Biochemist: The target is protein tyrosine phosphatase from Leptonema illini.

Target sequence: MKKISVLFLCTGNTCRSQMADGYLRGRYGDRFESHSSGSAPDLRKFSETNGVHPYALEMLKRYGIATEGLHSKLWTPYIKGEIPIDIVLTLCGSGRDELEEACPIFPGRAVKAHWGVDDPSHVKGTAEEIDRAFEDAFRIIRRRIDALAALPVETMSREELQREVLHIAAMA

Starting minibinder: GRSMSNAELFRRIEEILLEVLEIFLEAGRPPTEEEMYDYFENHGIKLTGKSAEKYYKQLMELYQIYAERQQQ

The two are predicted to dock like this:
Amino acid sequence: MKKISVLFLCTGNTCRSQMADGYLRGRYGDRFESHSSGSAPDLRKFSETNGVHPYALEMLKRYGIATEGLHSKLWTPYIKGEIPIDIVLTLCGSGRDELEEACPIFPGRAVKAHWGVDDPSHVKGTAEEIDRAFEDAFRIIRRRIDALAALPVETMSREELQREVLHIAAMA
Amino acid sequence: GRSMSNAELFRRIEEILLEVLEIFLEAGRPPTEEEMYDYFENHGIKLTGKSAEKYYKQLMELYQIYAERQQQ
Repeated sequence: MKKISVLFLCTGNTCRSQMADGYLRGRYGDRFESHSSGSAPDLRKFSETNGVHPYALEMLKRYGIATEGLHSKLWTPYIKGEIPIDIVLTLCGSGRDELEEACPIFPGRAVKAHWGVDDPSHVKGTAEEIDRAFEDAFRIIRRRIDALAALPVETMSREELQREVLHIAAMA
Repeated sequence: GRSMSNAELFRRIEEILLEVLEIFLEAGRPPTEEEMYDYFENHGIKLTGKSAEKYYKQLMELYQIYAERQQQ
């Protein structure tokens, strides 16, 4: 049976889309083919962890999710259609810094929704405050992914799936 | 009604950018920055500052990729 392919998309592809990709892959990888990418990643950041924010890796590990192979990458193969995707989920939040970053758009006929989550990497403070921001963001991401996985996505019409992924966006 | 949620705002921006992309792919040339801004303003959205410049950069990347795909 062919898996449903999902692309989690944000600007940097360092934390939110990585946590989403890891979670979907780790918990629902038997039904979903998970991907992540960024429209404008800075591939020089977090080079020791392949472009992935260390706190994002810690969140995944805390929930027992394997992190091997996670890395930041540019969205170009997806936009060119070289890697087909059924569902595209953008994760840009509403914080002032993010309103200036231009959330990526994805042309084409994939089912699409904006599942916005504020970027926890912009939080300044103690390590405890930053950890809490990452856990809060990851909680929203997990809740939405669990809701997606609760749907019979393999047998739904595209129109039904489009309505449901938009509904899930409103849950948070 | 009134204020648009951030999710609705991003959905609207996406719709408008895709419309601009389609119009100019049909026209066979890329839009200018001013053409994109005018289109947004005619649809009730004023892009300002860094976001306007970054959306134009993204639109131009998408135009180049999709124009090349149409020649296939």

Structural biologist: The structures and binding outcomes are all predictions, with no experimental measurements behind them.

Biochemist: In which direction do the binder replacements p.Lys50Val and p.Tyr66Phe push binding?

Structural biologist: Nowhere much, by prediction, so the starting design remains the incumbent. Without its hydroxyl, residue 66 in helix 3 keeps target Pro107 but loses its contact and backbone hydrogen bond with target Ile79. Binder Arg69 also releases that backbone, so these bonds seem dispensable. Val50 makes no lasting contact.

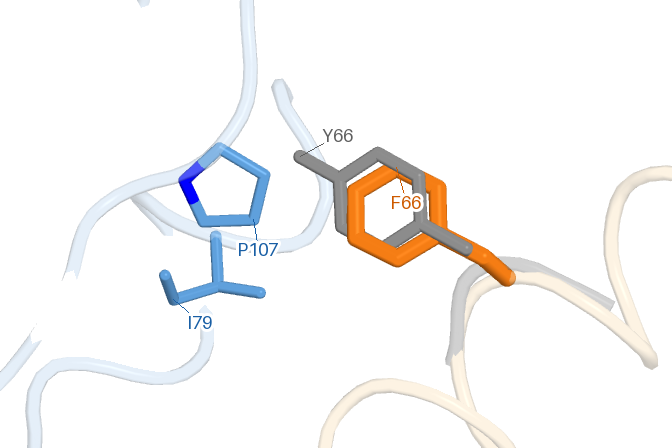
Binder p.Tyr66Phe, with the old side chain gray, the new one orange, and target Ile79 and Pro107 blue. Throughout, dashed lines are the polar contacts of just the one model drawn; the discussion ignores those that don't recur across predictions.

Biochemist: What is the expected outcome of p.Asn6Ser with p.Glu61Gln?

Structural biologist: Greatly improved predicted binding, making this the incumbent. In helix 1, Ser6 trades asparagine's hydrogen bond to target Ser94 for bonds to Glu98 and His114. In helix 3, Glu61 only grazes the target, whereas neutral Gln61, whose amide can donate hydrogen bonds, engages target Trp75 and the Ser39 backbone. Either replacement could be responsible.

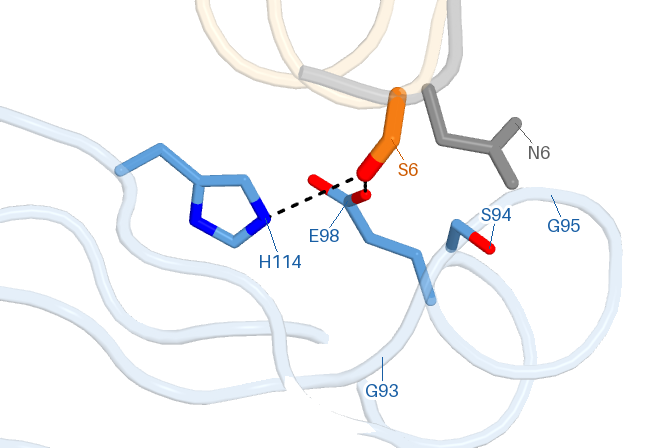
Binder p.Asn6Ser with target Ser94, Glu98 and His114.

Biochemist: Describe the consequence of p.Phe10Ile, p.Leu47Met and p.Ile65Trp.

Structural biologist: A steep predicted decline. In the incumbent, Phe10 of helix 1 nestles among target Thr90, Cys103, Pro104, Ile105 and His114, while binder Ile65 meets target Ile79 and Lys80; loop residue Leu47 hardly participates. The variant cannot be placed reliably on the target, so there are no new contacts to explain the loss.

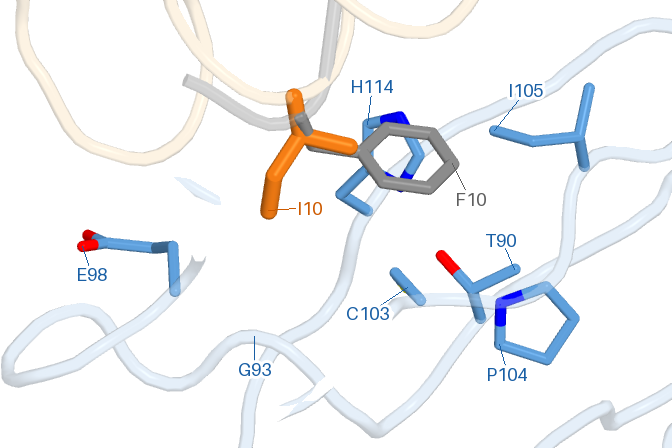
Binder p.Phe10Ile with target Cys103, Ile105 and His114.

Biochemist: Briefly: p.Ser51Ile, p.Lys54Gly, p.Arg69Gln and binding?

Structural biologist: They improve it in the prediction, and all three helix 3 replacements carry forward. Where serine only brushes target Leu99, Ile51 lies along Leu99, Glu100 and Glu101. Gly54 gives up a bond to the target's Glu100 backbone, and Gln69 shifts a backbone bond from target Ile79 to Lys80. Binder Tyr55 gains a bond to the target's Cys103 backbone. A closer fit along this loop may outweigh the losses, which include Ser6's recently gained bonds.

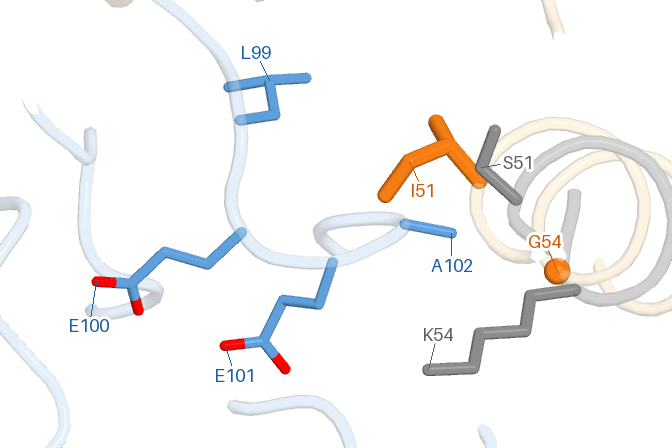
Binder p.Ser51Ile and p.Lys54Gly with target Leu99 through Ala102.

Biochemist: Where does the variant with p.Tyr55Asn and p.Ile65Ala land relative to the incumbent?

Structural biologist: Below it, as modelled. Asn55 still reaches target Ala102 but loses tyrosine's hold on Cys103 and Ile105, and Ala65 no longer reaches target Thr76. Both side chains shrink, probably covering less of the target.

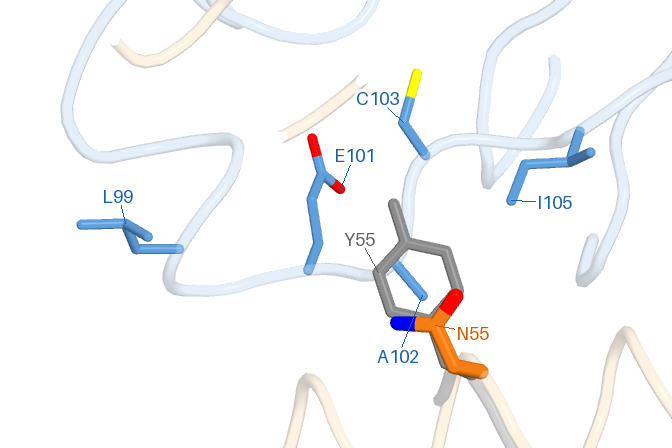
Binder p.Tyr55Asn with target Ala102, Cys103 and Ile105.

Biochemist: What would you expect p.Leu17Ile, p.Gln58Glu and p.Leu62Phe to do to binding strength, if anything?

Structural biologist: I would expect them to weaken it. Ile17 in helix 1 keeps target Ile105, and Phe62 in helix 3 adds contact with it. Nearby, Glu58 loses glutamine's bond to the target's Ala102 backbone, plausibly because a carboxylate cannot donate to a carbonyl. Its share of the decline is uncertain.

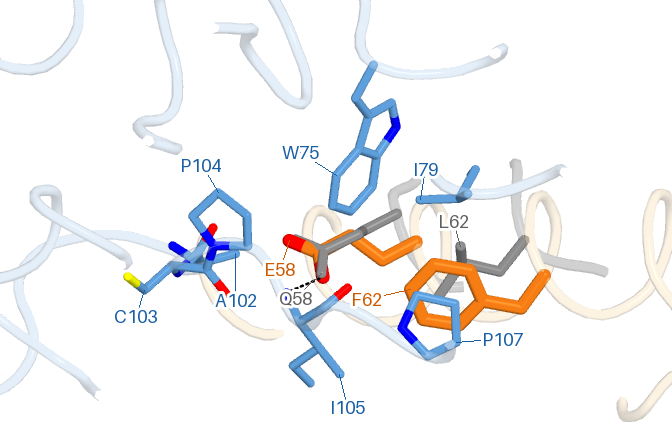
Binder p.Gln58Glu and p.Leu62Phe with target Trp75, Ala102 and Ile105.

Biochemist: Which way do p.Tyr55Trp and p.Gln61Tyr push binding?

Structural biologist: Downward, by prediction. Trp55 covers the same residues as tyrosine but lacks its bond to the target's Cys103 backbone. Tyr61 exchanges bonds to target Ser39 and Trp75 for one to Thr76, resting against Leu74 and Trp75. The extra bulk apparently does not compensate.

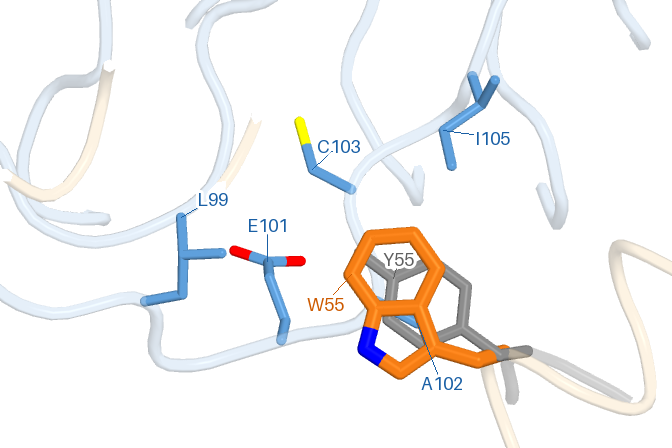
Binder p.Tyr55Trp with target Ala102, Cys103 and Ile105.

Biochemist: What outcome is expected from p.Gln61Leu with p.Ile65Met?

Structural biologist: Diminished binding is predicted. Leu61 touches target Trp75 but cannot make glutamine's hydrogen bonds, and Met65 loses target Thr76. Binder Leu62 also slips off target Trp75 and Ile79, suggesting a poorer fit along helix 3.

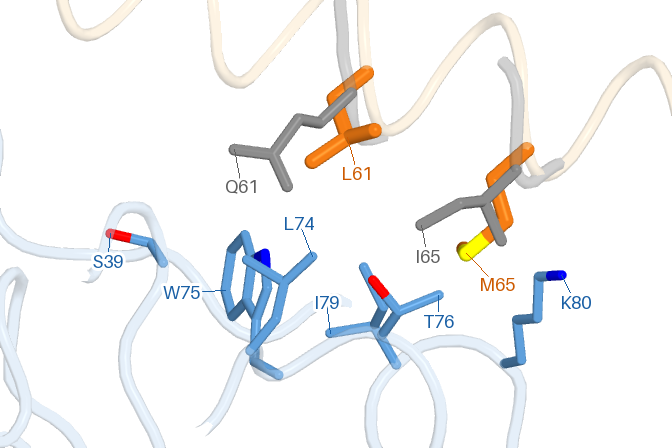
Binder p.Gln61Leu and p.Ile65Met with target Ser39, Trp75, Thr76 and Ile79.

Biochemist: Sum up p.Phe10Trp with p.Ile65Glu in a phrase.

Structural biologist: A large computed decline. Trp10 gains target Gly93, Leu99 and a hydrogen bond to His114, but leaves Ile105. Glu65 loses target Thr76 and puts a charge against nonpolar Ile79, without forming a salt bridge to Lys80. Either could be costly.

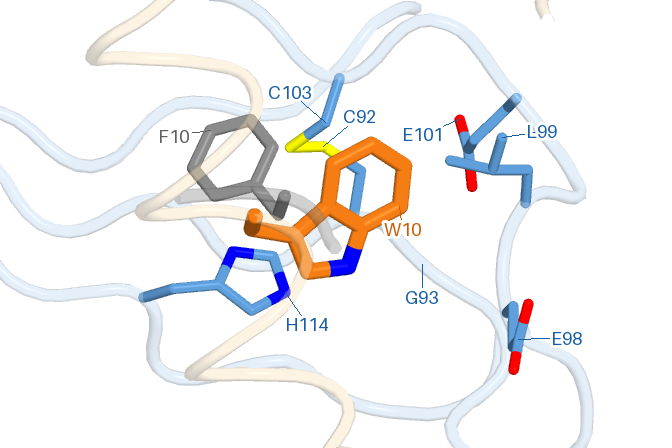
Binder p.Phe10Trp with target Gly93, Leu99, Cys103 and His114.

Biochemist: In short: p.Phe10Ser, p.Glu14Asp, p.Ile51Met and binding?

Structural biologist: They impair it severely, as modelled. Little Ser10 keeps none of the ring's steady contacts. The shorter Asp14, also in helix 1, loses the salt bridge to target Lys112, and Met51 retains only target Glu100. The hold on the target loop seems to erode in several places together.

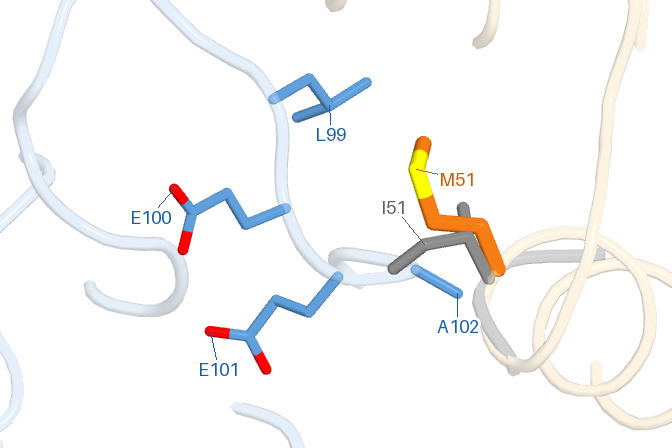
Binder p.Ile51Met with target Leu99, Glu100 and Glu101.

Biochemist: Where do p.Leu17Phe and p.Leu62Ile land against the incumbent?

Structural biologist: Above it in predicted binding, so both are kept. Phe17 meets target Ile105, as leucine does, while Ile62 keeps target Trp75 and Pro107 but drops Ile79. Binder Gln58 newly touches target Ser39. The nonpolar shapes may fit better, though the contacts do not clearly explain the gain.

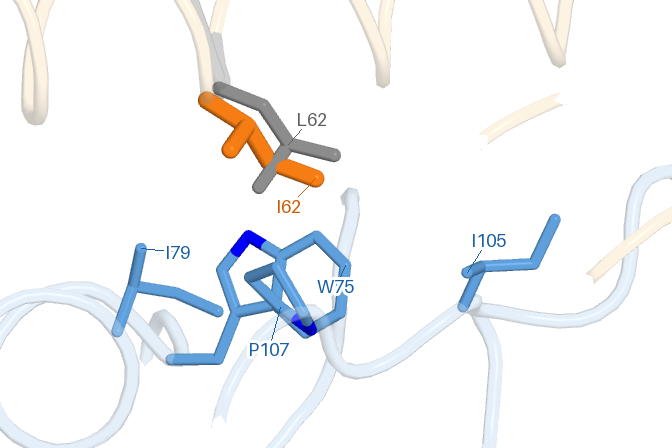
Binder p.Leu62Ile with target Trp75, Ile79 and Pro107.

Biochemist: What should p.Met4Pro, p.Leu18Tyr and p.Tyr55Phe do to binding strength?

Structural biologist: Weaken it, the prediction says. Pro4 stays peripheral in its loop. Tyr18 in helix 1 trades target Pro107 for hydrogen bonds to Lys112 and the Phe106 backbone. Phe55 loses the bond to the target's Cys103 backbone, as Asn55 and Trp55 do. That hints that tyrosine's hydroxyl matters, although no variant isolates it.

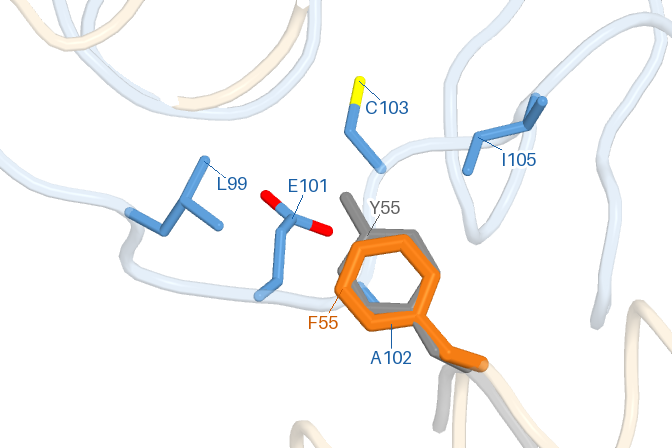
Binder p.Tyr55Phe with target Leu99, Ala102, Cys103 and Ile105.

Biochemist: In which direction do p.Ser3Asn and p.Ser6Ala move binding?

Structural biologist: Predicted binding stays about level, and the incumbent stands. Loop residue 3 has no steady partner either way. Ala6 adds contact with target Asp97 and, like serine, bonds to target Arg96 backbone to backbone, which requires no hydroxyl.

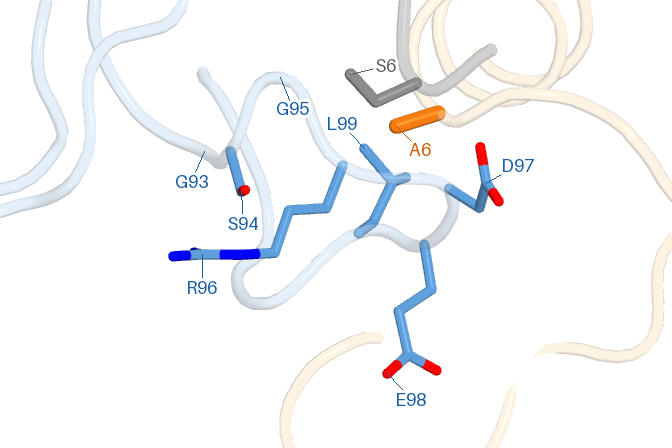
Binder p.Ser6Ala with target Arg96 and Asp97.

Biochemist: What is the expected result of p.Ser3Arg with p.Ser5Glu?

Structural biologist: Essentially unchanged predicted binding, so neither is kept. Arg3 forms a new salt bridge with target Asp97, while Glu5 loses serine's faint contact with target Arg96. A bridge from a loop near the chain's end may gain little against flexibility and competing water.

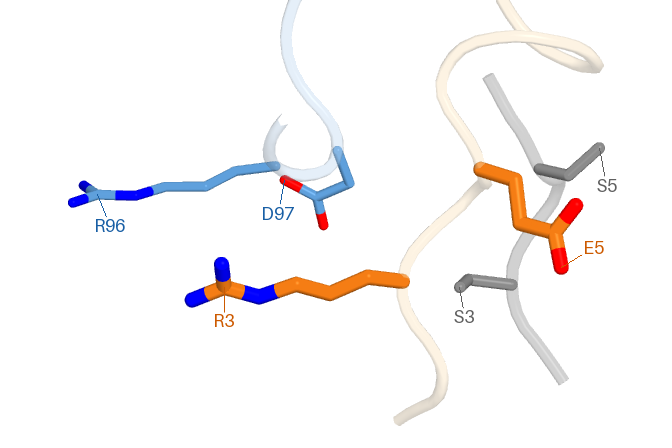
Binder p.Ser3Arg and p.Ser5Glu with target Arg96 and Asp97.

Biochemist: What is the consequence of p.Ser3Asn, p.Met4Leu and p.Phe10Tyr?

Structural biologist: Negligible, by prediction; the incumbent stays. Neither Asn3 nor Leu4 engages the target steadily. Tyr10 keeps target Cys103 and His114 while losing Pro104 and Ile105, so a similarly sized ring seems acceptable. Losing Ile105 alone therefore probably does not explain the Trp10 variant's decline.

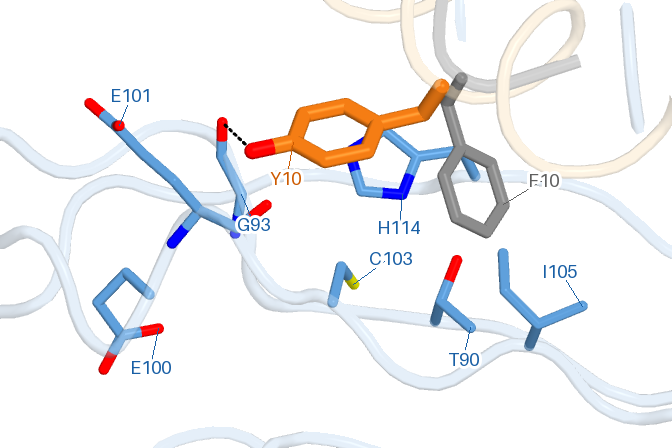
Binder p.Phe10Tyr with target Cys103, Ile105 and His114.

Biochemist: Briefly: p.Ala7Pro, p.Glu14Asp, p.Ile65Glu and binding?

Structural biologist: They greatly impair it in the model. Pro7 loses a glancing contact with target His114 and may distort helix 1. Asp14 keeps the bridge to target Lys112 this time. Glu65 only skims target Ile79 and Lys80, and binder Gln58 and Gln61 lose bonds to target Ala102 and Trp75, respectively. Both Glu65 variants fare badly, but each carries other suspects.

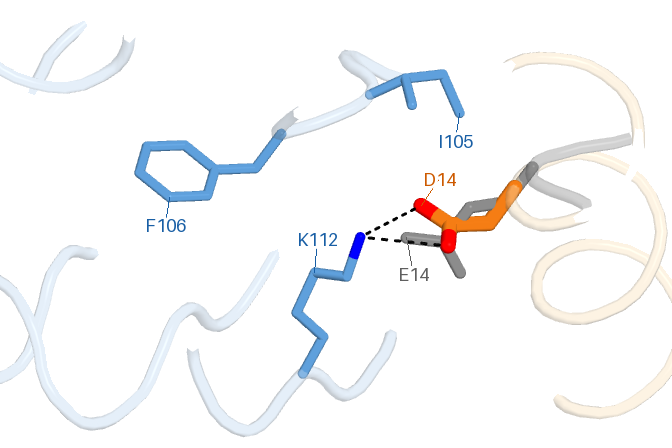
Binder p.Glu14Asp with target Ile105, Phe106 and Lys112.

Biochemist: Where does p.Phe10Tyr with p.Gln61Met land relative to the incumbent?

Structural biologist: On par, as predicted, and neither is adopted. Tyr10 adds target Thr90 and a bond to the Pro104 backbone. Met61 lies against target Leu74 and Trp75 without glutamine's hydrogen bonds, so those appear replaceable, at least in this pairing.

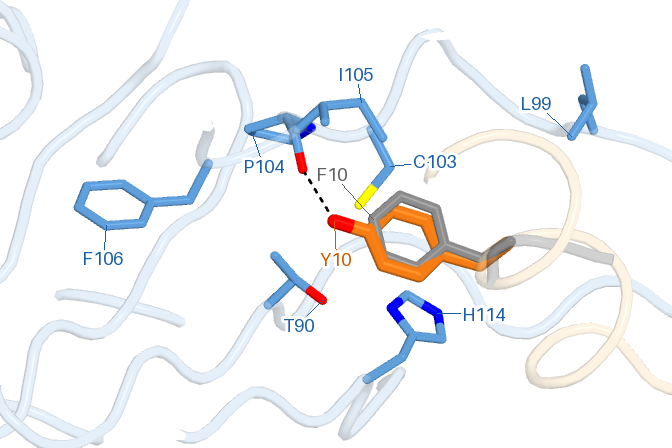
Binder p.Phe10Tyr with target Thr90, Pro104 and His114.

Biochemist: Which design is best overall?

Structural biologist: The one combining p.Asn6Ser, p.Leu17Phe, p.Ser51Ile, p.Lys54Gly, p.Glu61Gln, p.Leu62Ile and p.Arg69Gln. Its predicted binding is far better than the starting design's, and its interface is modelled with confidence.

Final sequence: GRSMSSAELFRRIEEIFLEVLEIFLEAGRPPTEEEMYDYFENHGIKLTGKIAEGYYKQLMQIYQIYAEQQQQ

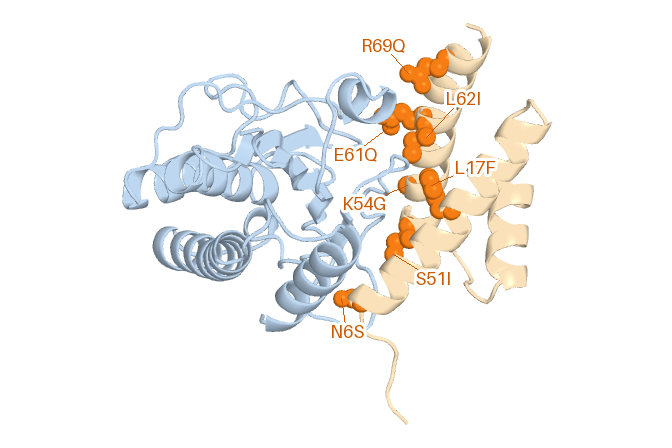
The final complex, with the target pale blue, the binder pale orange and side chains that differ from the start as orange spheres.

Biochemist: What does this target want from a binder?

Structural biologist: The predictions favor nonpolar cover for the target loop from Leu99 to Pro107, plus hydrogen bonds to its backbone. On binder helix 1, that means phenylalanine or tyrosine at 10 against target Cys103 and His114, Phe17 and Leu18 against target Ile105, and Glu14 paired with target Lys112.

On helix 3, they favor Ile51, alongside Gly54, against that loop, with Tyr55 and Gln58 bonding to its backbone. Neutral glutamine, or perhaps methionine, at 61 and isoleucine at 62 suit target Trp75, while binder Ile65 suits target Ile79 and Lys80.

They disfavor variants with a nonaromatic or oversized residue 10, a replaced Tyr55, acid at 58 or 65, or proline in helix 1, and they show little to gain at binder positions 3 to 5. Because the replacements come in groups, each single-position preference remains an inference.